Interviewer: The target is 4-carboxymuconolactone decarboxylase from Actinomycetes.

Target sequence: MTSGTDNGYLDGDQLRRDIMGDGWVDRSNSGSTDALAHFSQLAGLHAWNAFWARPGLELRIRSALTIGAMTAMEATDELSTHIQGSLRCGLLNPEEIREVLLHLIPYLGFLRVRQAIVVVNDILAEAEASGSASPGAN

Starting minibinder sequence: MTKEEAKQKGKEAVAYLKEQGVTDDDELIDAYFWVRYLASGNFSPDALEELMDEIVAMDDEELKKEAGLN

Here is the predicted structure of the unmutated complex.
Amino acid sequence: MTSGTDNGYLDGDQLRRDIMGDGWVDRSNSGSTDALAHFSQLAGLHAWNAFWARPGLELRIRSALTIGAMTAMEATDELSTHIQGSLRCGLLNPEEIREVLLHLIPYLGFLRVRQAIVVVNDILAEAEASGSASPGAN
Amino acid sequence: MTKEEAKQKGKEAVAYLKEQGVTDDDELIDAYFWVRYLASGNFSPDALEELMDEIVAMDDEELKKEAGLN
């Protein structure tokens, strides 16, 4: 059975690198012993193949869902990583990410959403300082 | 309702909740902004954007002061 929402990824490492960036993935792998590094690579491939690479839901919808979950959990470091990946891969643009967060106010409250918006603002400010992103280019 | 009148309603809600035994500052601050927003009667997209920009600009001490907690 083929799905119209097949993401086209052959393995979870390619998807993980596309969303999170090669530098992030290489740093995540580099601090382990040989056995721990091998386990981390296998877990990463299986996690991305098992969940993010599943057909039946578009990556941009998965991105919005994950941003909402990380906001609810107040998992700020993970939230930052997923927002950066979403922007890098063009899954959601900054306007869409803001709308996702504002939509959550009735469920999460103003303060949890504030925290997430601060994370977005920090990411955008860092991109402008580095000269690596152009506002509104997408 | 004016912005200052809406803020006063928010502070009254916080005072009421404190009398009811609510002690968590984040809970009280959230209630302040909910009541302030609802009392404003302005639910346009621009009004929400302005409110969130104001909230984002505040640090934790400013948020407590805004809600009347210190």
């Amino acid at each position: 059975m083929t799905s119209g929402t097949d993401n086209g990824y052959l393995d979870g490492d390619q998807l993980r690198r596309d969303i999170m960036g090669d530098g992030w993935v290489d740093r995540s792998n580099s601090g382990s012993t040989d056995a721990l590094a091998h386990f981390s690579q296998l877990a990463g491939l299986h996690a991305w193949n098992a969940f993010w690479a599943r057909p039946g839901l578009e990556l941009r919808i998965r991105s919005a869902l994950t941003i909402g979950a990380m906001t609810a959990m107040e998992a700020t470091d993970e939230l930052s990583t997923h927002i950066q990946g979403s922007l890098r891969c063009g899954l959601l643009n900054p306007e869409e990410i803001r709308e996702v967060l504002l939509h959550l106010i009735p469920y999460l409250g103003f303060l949890r959403v504030r925290q997430a918006i601060v994370v977005v603002n920090d990411i955008l400010a860092e991109a402008e300082a580095s000269g690596s992103a152009s506002p509104g280019a997408n | 309702m004016t912005k200052e009148e809406a803020k006063q309603k928010g502070k009254e809600a916080v005072a009421y909740l404190k009398e009811q035994g609510v002690t968590d500052d984040d809970e009280l601050i959230d209630a302040y902004f909910w009541v302030r927003y609802l009392a404003s009667g302005n639910f346009s997209p621009d009004a929400l954007e302005e409110l969130m920009d104001e909230i984002v600009a505040m640090d934790d001490e400013e948020l407590k002061k805004e809600a009347g907690l210190n």

Designer: All structures and outcomes here are computed predictions, untested by experiment.

Interviewer: The starting binder is our reference. What does its Tyr37Glu mutation do?

Designer: Tyr37, in helix 2, rests against target Phe110. The mutation is a predicted loss. Glutamate finds no stable contact, and its charge probably makes it a poor partner for that nonpolar ring.

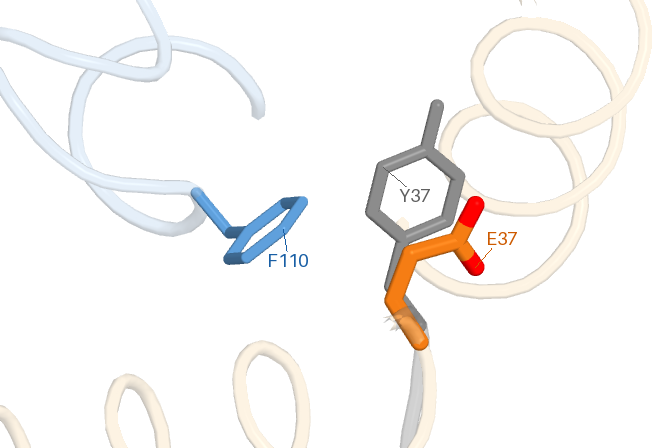
Tyr37Glu beside target Phe110, with the old side chain gray, the new one orange and target residues blue. Throughout, dashed lines are the polar contacts of just the one model drawn; the text follows the consensus of the predictions, so the two can differ.

Interviewer: What about Met58Trp, in the loop after helix 3?

Designer: Met58 makes a backbone hydrogen bond to target Arg114. Predicted affinity is essentially unchanged, so methionine stays. Tryptophan keeps the bond, which plausibly depends little on the side chain.

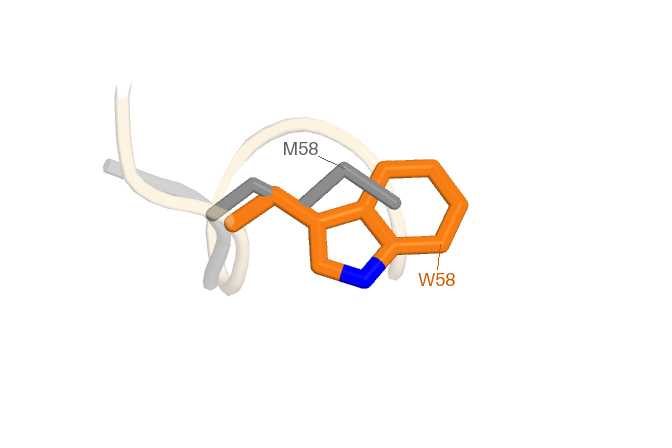
Met58Trp, with no target residue near enough to be drawn.

Interviewer: And Glu49Ala, in helix 3?

Designer: Glu49 lies against target Arg98 and forms a salt bridge with it, close to the like charge of target Glu99. This design comes out behind in the prediction. Alanine has only a backbone hydrogen bond to Arg98, apparently too little to replace the side-chain contacts.

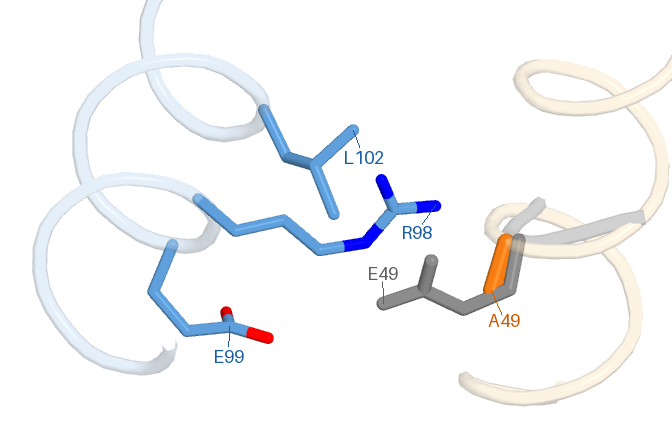
Glu49Ala with target Arg98, Glu99 and Leu102.

Interviewer: How does Asp26Ile/Asp53Tyr/Val56Met fare?

Designer: Asp26 touches target Leu111, Asp53 pairs with target Arg98, and Val56 sits against target Arg114 and Ile117. The result is a large predicted loss, with no reliable placement of the binder. Lost charge pairing or added bulk could be responsible, but no mutation can be singled out.

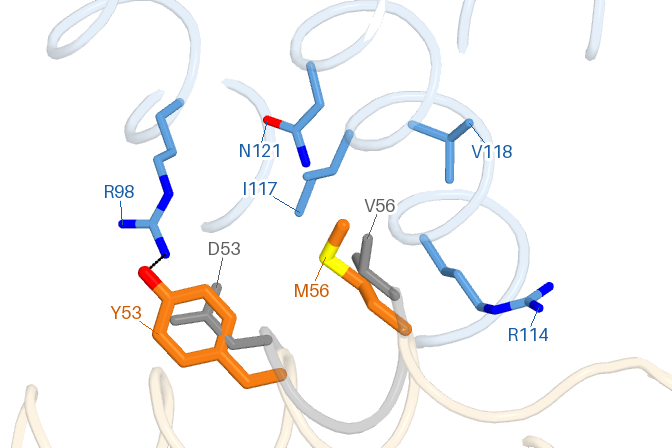
Val56Met and Asp53Tyr near target Arg98, Arg114 and Ile117.

Interviewer: What happens with Met52Tyr?

Designer: Met52, in helix 3, nestles among target Leu102, Ile105, Phe110 and Arg114. Tyrosine is expected to reduce affinity sharply. The binding arrangement becomes uncertain, perhaps because a rigid ring cannot fit where flexible methionine does.

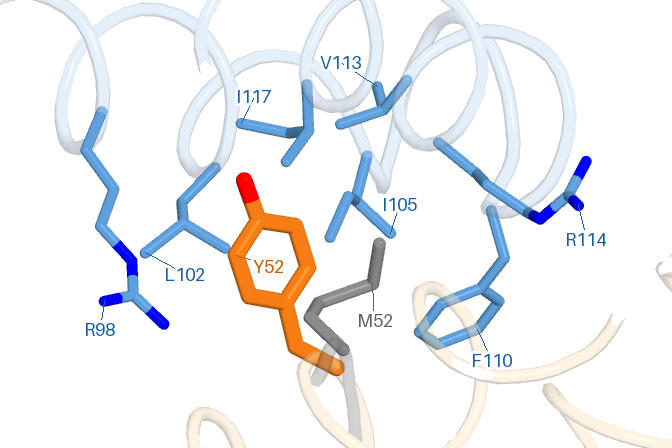
Met52Tyr amid target Leu102, Ile105, Phe110 and Arg114.

Interviewer: And Phe33Tyr/Asp53Leu/Ile55Met?

Designer: Phe33 and Ile55 both contact target Phe110. Ile55 also leans on target Arg114 and makes a backbone hydrogen bond to it, while Asp53 bridges to target Arg98. The design falls far behind in the prediction, without a dependable bound structure. Disturbed packing and the missing charge are both possible causes.

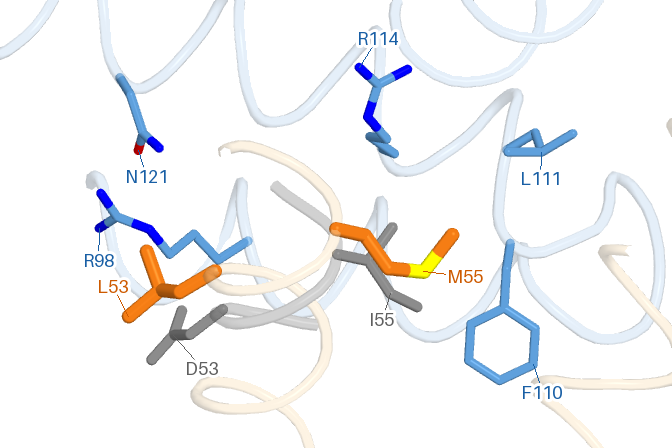
Ile55Met and Asp53Leu near target Arg98, Phe110 and Arg114.

Interviewer: What does Trp34Leu do in helix 2?

Designer: Trp34 spans target Ile105, Pro106 and Phe110. Leucine brings a predicted loss. It reaches only Phe110, and elsewhere binder Leu48 gains contact with that ring while binder Val56 loses its packing against target Arg114. Which shift matters is unclear.

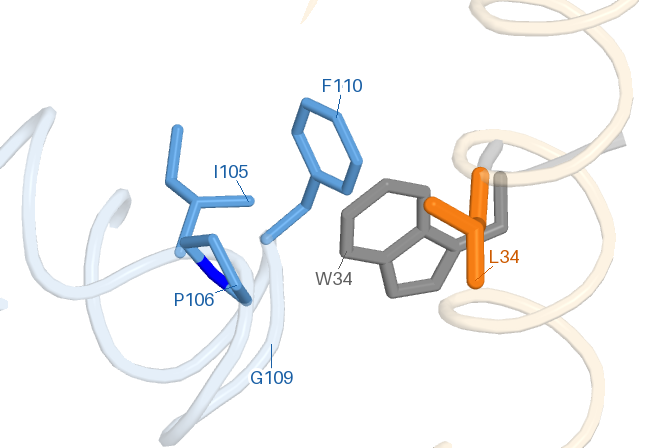
Trp34Leu with target Ile105, Pro106 and Phe110.

Interviewer: How about Asp26Val/Ile29Val/Glu49Gln?

Designer: Asp26 and Ile29 lie against target Leu111, and Glu49 has its salt bridge to target Arg98. Together the mutations are expected to reduce affinity. Both valines still touch Leu111, and glutamine contacts Arg98 with a hydrogen bond in place of the bridge. Neutralizing that charge may be costly, though the valines could contribute too.

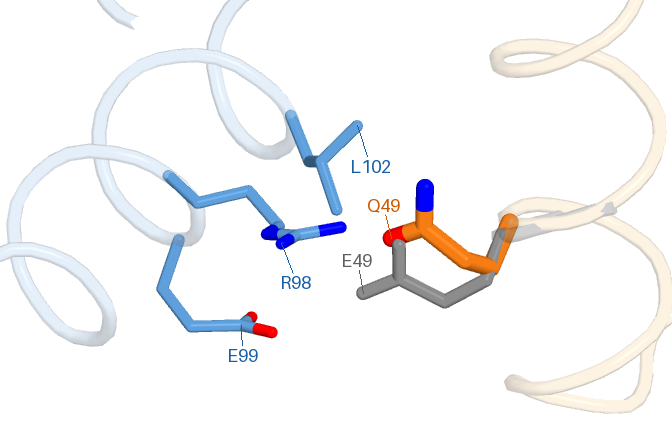
Glu49Gln with target Arg98, Glu99 and Leu102.

Interviewer: And Asp30Glu, in helix 2?

Designer: Asp30 touches target Gly109 and Leu111 and hydrogen-bonds to the target backbone at Phe110 and Leu111. This is a predicted gain, and the design becomes the reference. Glutamate keeps those bonds and now rests against Gly109 and Phe110. Its extra reach may seat the carboxylate better at the start of the target helix, where backbone NH groups welcome an acid. Binder Asp60 also gains a salt bridge to target Arg114, but that appears in losing designs too.

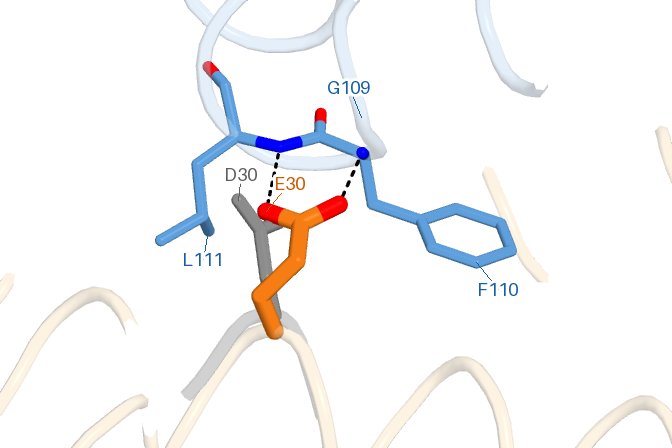
Asp30Glu beside target Gly109, Phe110 and Leu111.

Interviewer: With Glu30 in place, what does Met52Gln do?

Designer: Met52 still sits among target Leu102, Ile105, Phe110 and Arg114. Glutamine comes out behind in the prediction. It touches target Leu102, Ile105 and Ile117 and hydrogen-bonds to the Phe110 backbone, which probably fails to repay the cost of burying a polar amide in greasy surroundings.

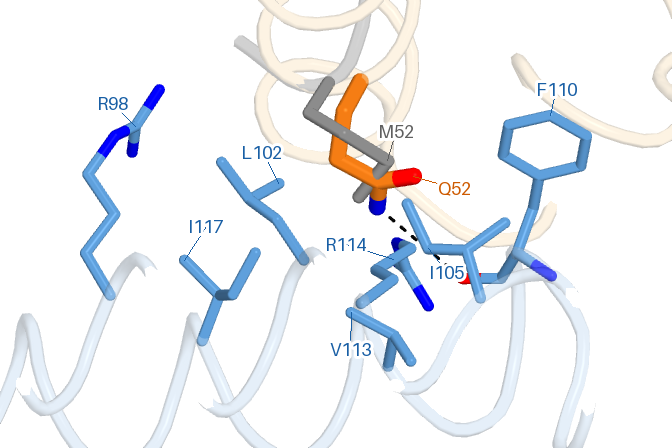
Met52Gln amid target Leu102, Ile105, Phe110 and Ile117.

Interviewer: What about Asp59Leu?

Designer: Asp59, in the loop after helix 3, only grazes target Arg114. The mutation is expected to reduce affinity. Leucine's contact is just as faint, so the contacts don't explain the result, though a negative charge near arginine may help from a distance.

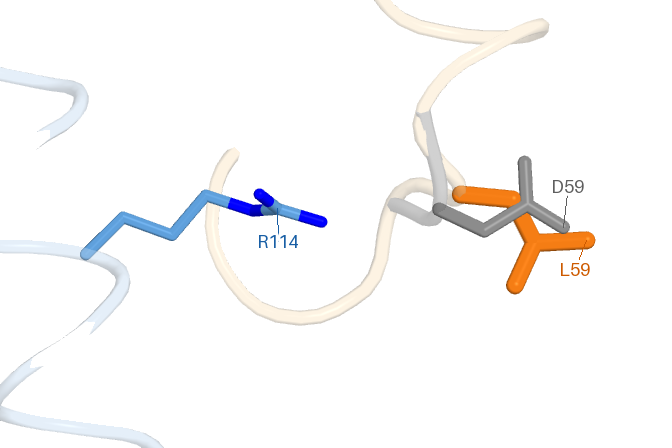
Asp59Leu near target Arg114.

Interviewer: And Val56Ala, in helix 3?

Designer: Val56 presses against target Arg114 and Ile117. Shortening it gives a predicted loss. Alanine merely brushes those residues and target Val118 and Asn121. Binder Met52 picks up target Val113 and Ile117, but the patch probably remains underfilled.

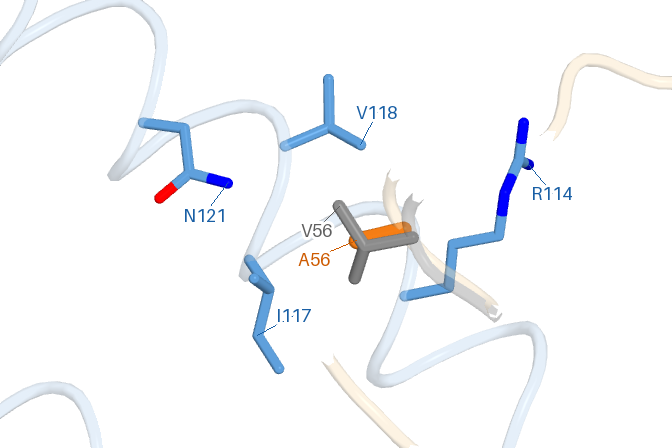
Val56Ala with target Arg114, Ile117, Val118 and Asn121.

Interviewer: How does Tyr37Trp/Glu49Ala/Val56Ser compare?

Designer: Tyr37 meets target Phe110, Glu49 pairs with target Arg98, and Val56 covers target Arg114 and Ile117. The predicted loss is large. Tryptophan retains Phe110, but alanine gives up the salt bridge and serine scarcely reaches the target. Trimming positions 49 and 56 is unfavorable separately, so the costs may add up.

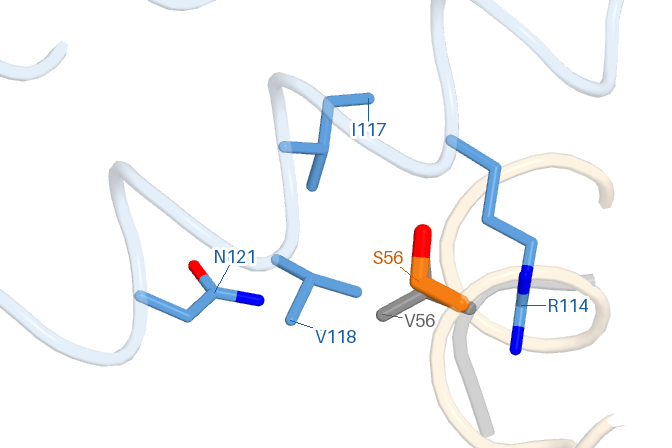
Val56Ser with target Arg114, Ile117, Val118 and Asn121.

Interviewer: What about Asp26Glu/Phe33Leu/Ile55Pro?

Designer: Asp26 contacts target Leu111, Phe33 target Phe110, and Ile55 both Phe110 and target Arg114. This design comes out far behind in the prediction, and its position on the target is uncertain. Proline may disrupt helix 3, although its effect isn't isolated.

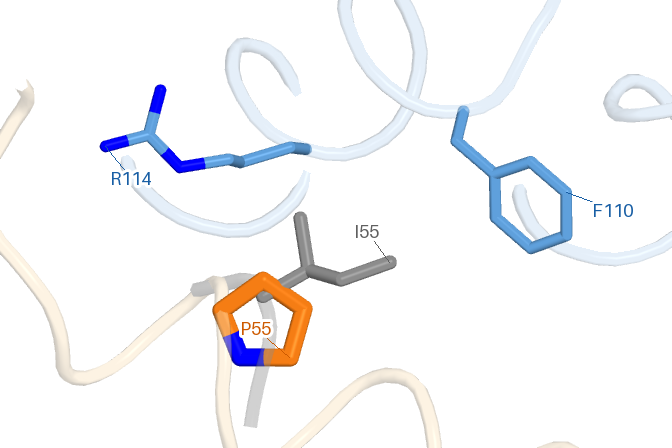
Ile55Pro beside target Phe110 and Arg114.

Interviewer: And Leu48Ile, in helix 3?

Designer: In this reference, Leu48 only skims target Leu102, Ile105 and Phe110. The prediction is about level, so leucine stays. Isoleucine settles against Ile105 and Phe110, suggesting that either hydrophobic shape serves.

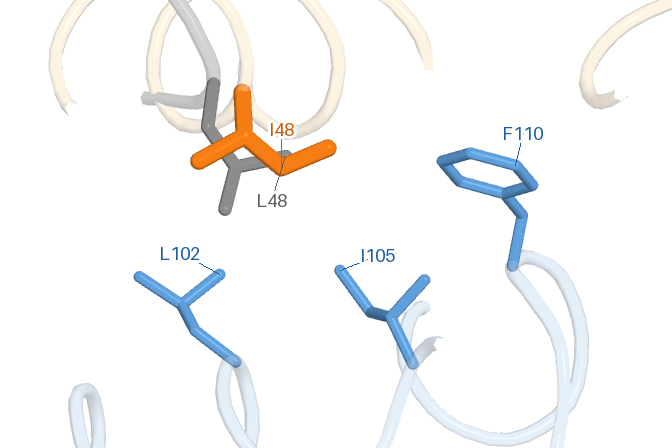
Leu48Ile with target Leu102, Ile105 and Phe110.

Interviewer: What does Glu49Trp do?

Designer: Glu49 pairs with target Arg98, near target Glu99. Expected affinity hardly moves, and the reference stands. Tryptophan spreads over target Glu95, Arg98, Glu99 and Leu102 and hydrogen-bonds to Glu99, while binder Tyr37 loses its contact with target Phe110. The broader packing may offset the missing salt bridge.

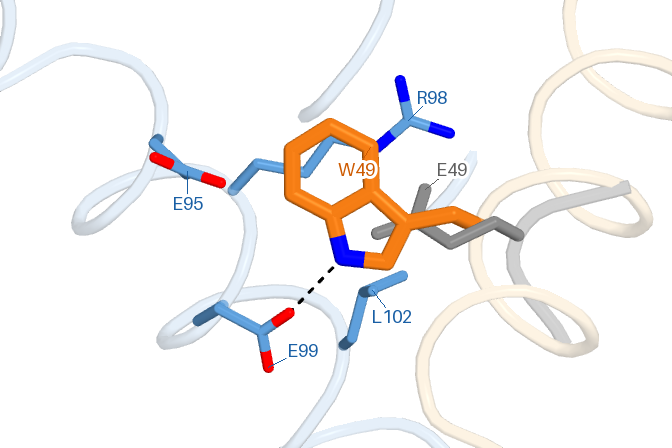
Glu49Trp with target Glu95, Arg98, Glu99 and Leu102.

Interviewer: How about Trp34Gln?

Designer: Trp34 covers target Ile105, Pro106 and Phe110. Glutamine is expected to enhance affinity and joins Glu30 in the reference. It touches only Phe110, and binder Asp60 loses its bridge to target Arg114. Leucine here also touches only Phe110, yet falls behind in the starting binder, so contacts don't explain the gain. A polar side chain may suit this spot better, or nearby Glu30 may change what fits.

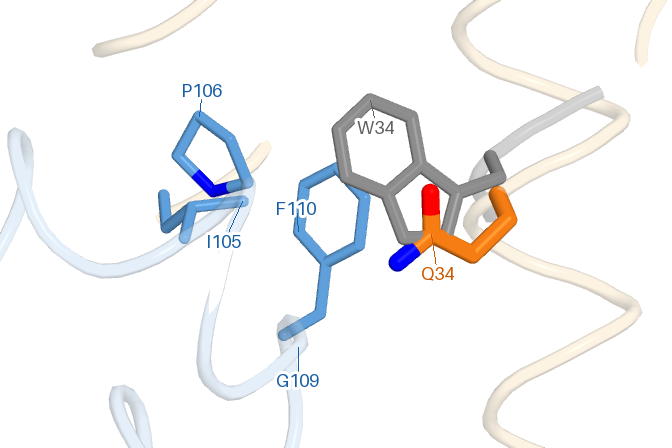
Trp34Gln with target Ile105, Pro106 and Phe110.

Interviewer: And Glu49Asp/Asp60Tyr/Lys65Glu?

Designer: Glu49 bridges to target Arg98 near target Glu99. In helix 4, Asp60 just brushes target Arg114, and Lys65 has no lasting contact. The design comes out ahead in the prediction and becomes the reference. Asp49 keeps the bridge without the close approach to Glu99, while Tyr60 only grazes Arg114 and Glu65 makes no stable contact. Reduced repulsion is a plausible reason, but the credit belongs to the mutations as a set.

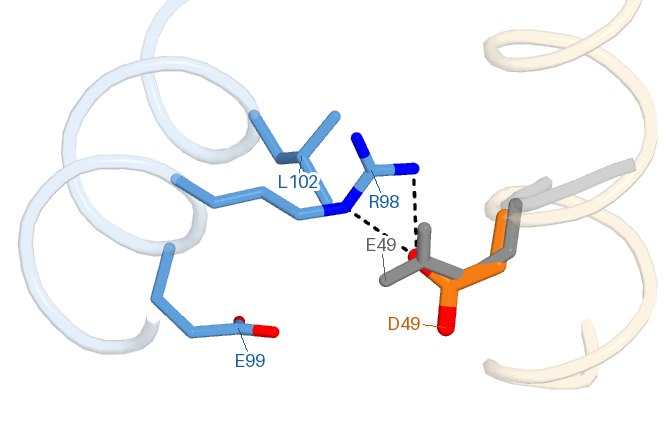
Glu49Asp with target Arg98, Glu99 and Leu102.

Interviewer: Which design is best overall?

Designer: The one carrying Asp30Glu/Trp34Gln/Glu49Asp/Asp60Tyr/Lys65Glu. It shows a large predicted gain over the start, with a confidently modelled interface.

Final sequence: MTKEEAKQKGKEAVAYLKEQGVTDDDELIEAYFQVRYLASGNFSPDALDELMDEIVAMDYEELKEEAGLN

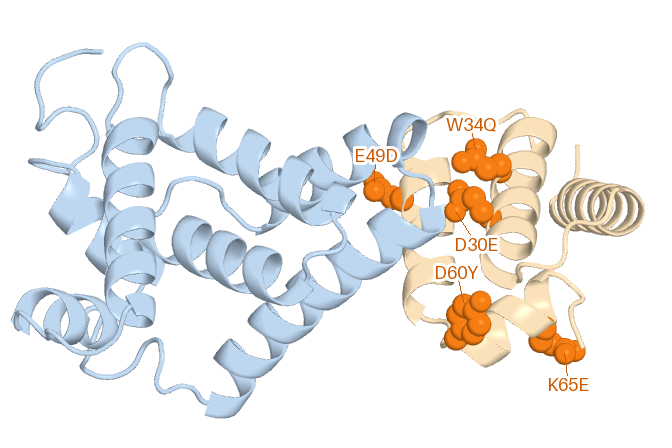
The final complex, with the target pale blue, the binder pale orange and side chains that differ from the start as orange spheres.

Interviewer: What does this target want from a binder?

Designer: The predictions favor nonpolar packing around target Phe110, supplied by binder Phe33, Tyr37, Leu51, Met52 and Ile55, with Asp26 and Ile29 against target Leu111. They prefer flexible, hydrophobic methionine at binder position 52 and valine's bulk at 56. Target Arg114 takes backbone hydrogen bonds from binder positions 55 and 58.

Among polar residues, they favor glutamate at binder position 30 to meet the target backbone, glutamine at 34, and acids at 49 and 53 facing target Arg98. Aspartate at 49 is part of the best combination, though tryptophan is tolerated there.

They disfavor tyrosine or glutamine at 52, glutamate at 37, leucine at 34 or 59, and alanine at 49 or 56. Replacing Phe33, Asp53 or Ile55 also looks risky, though that evidence comes only from combined mutations.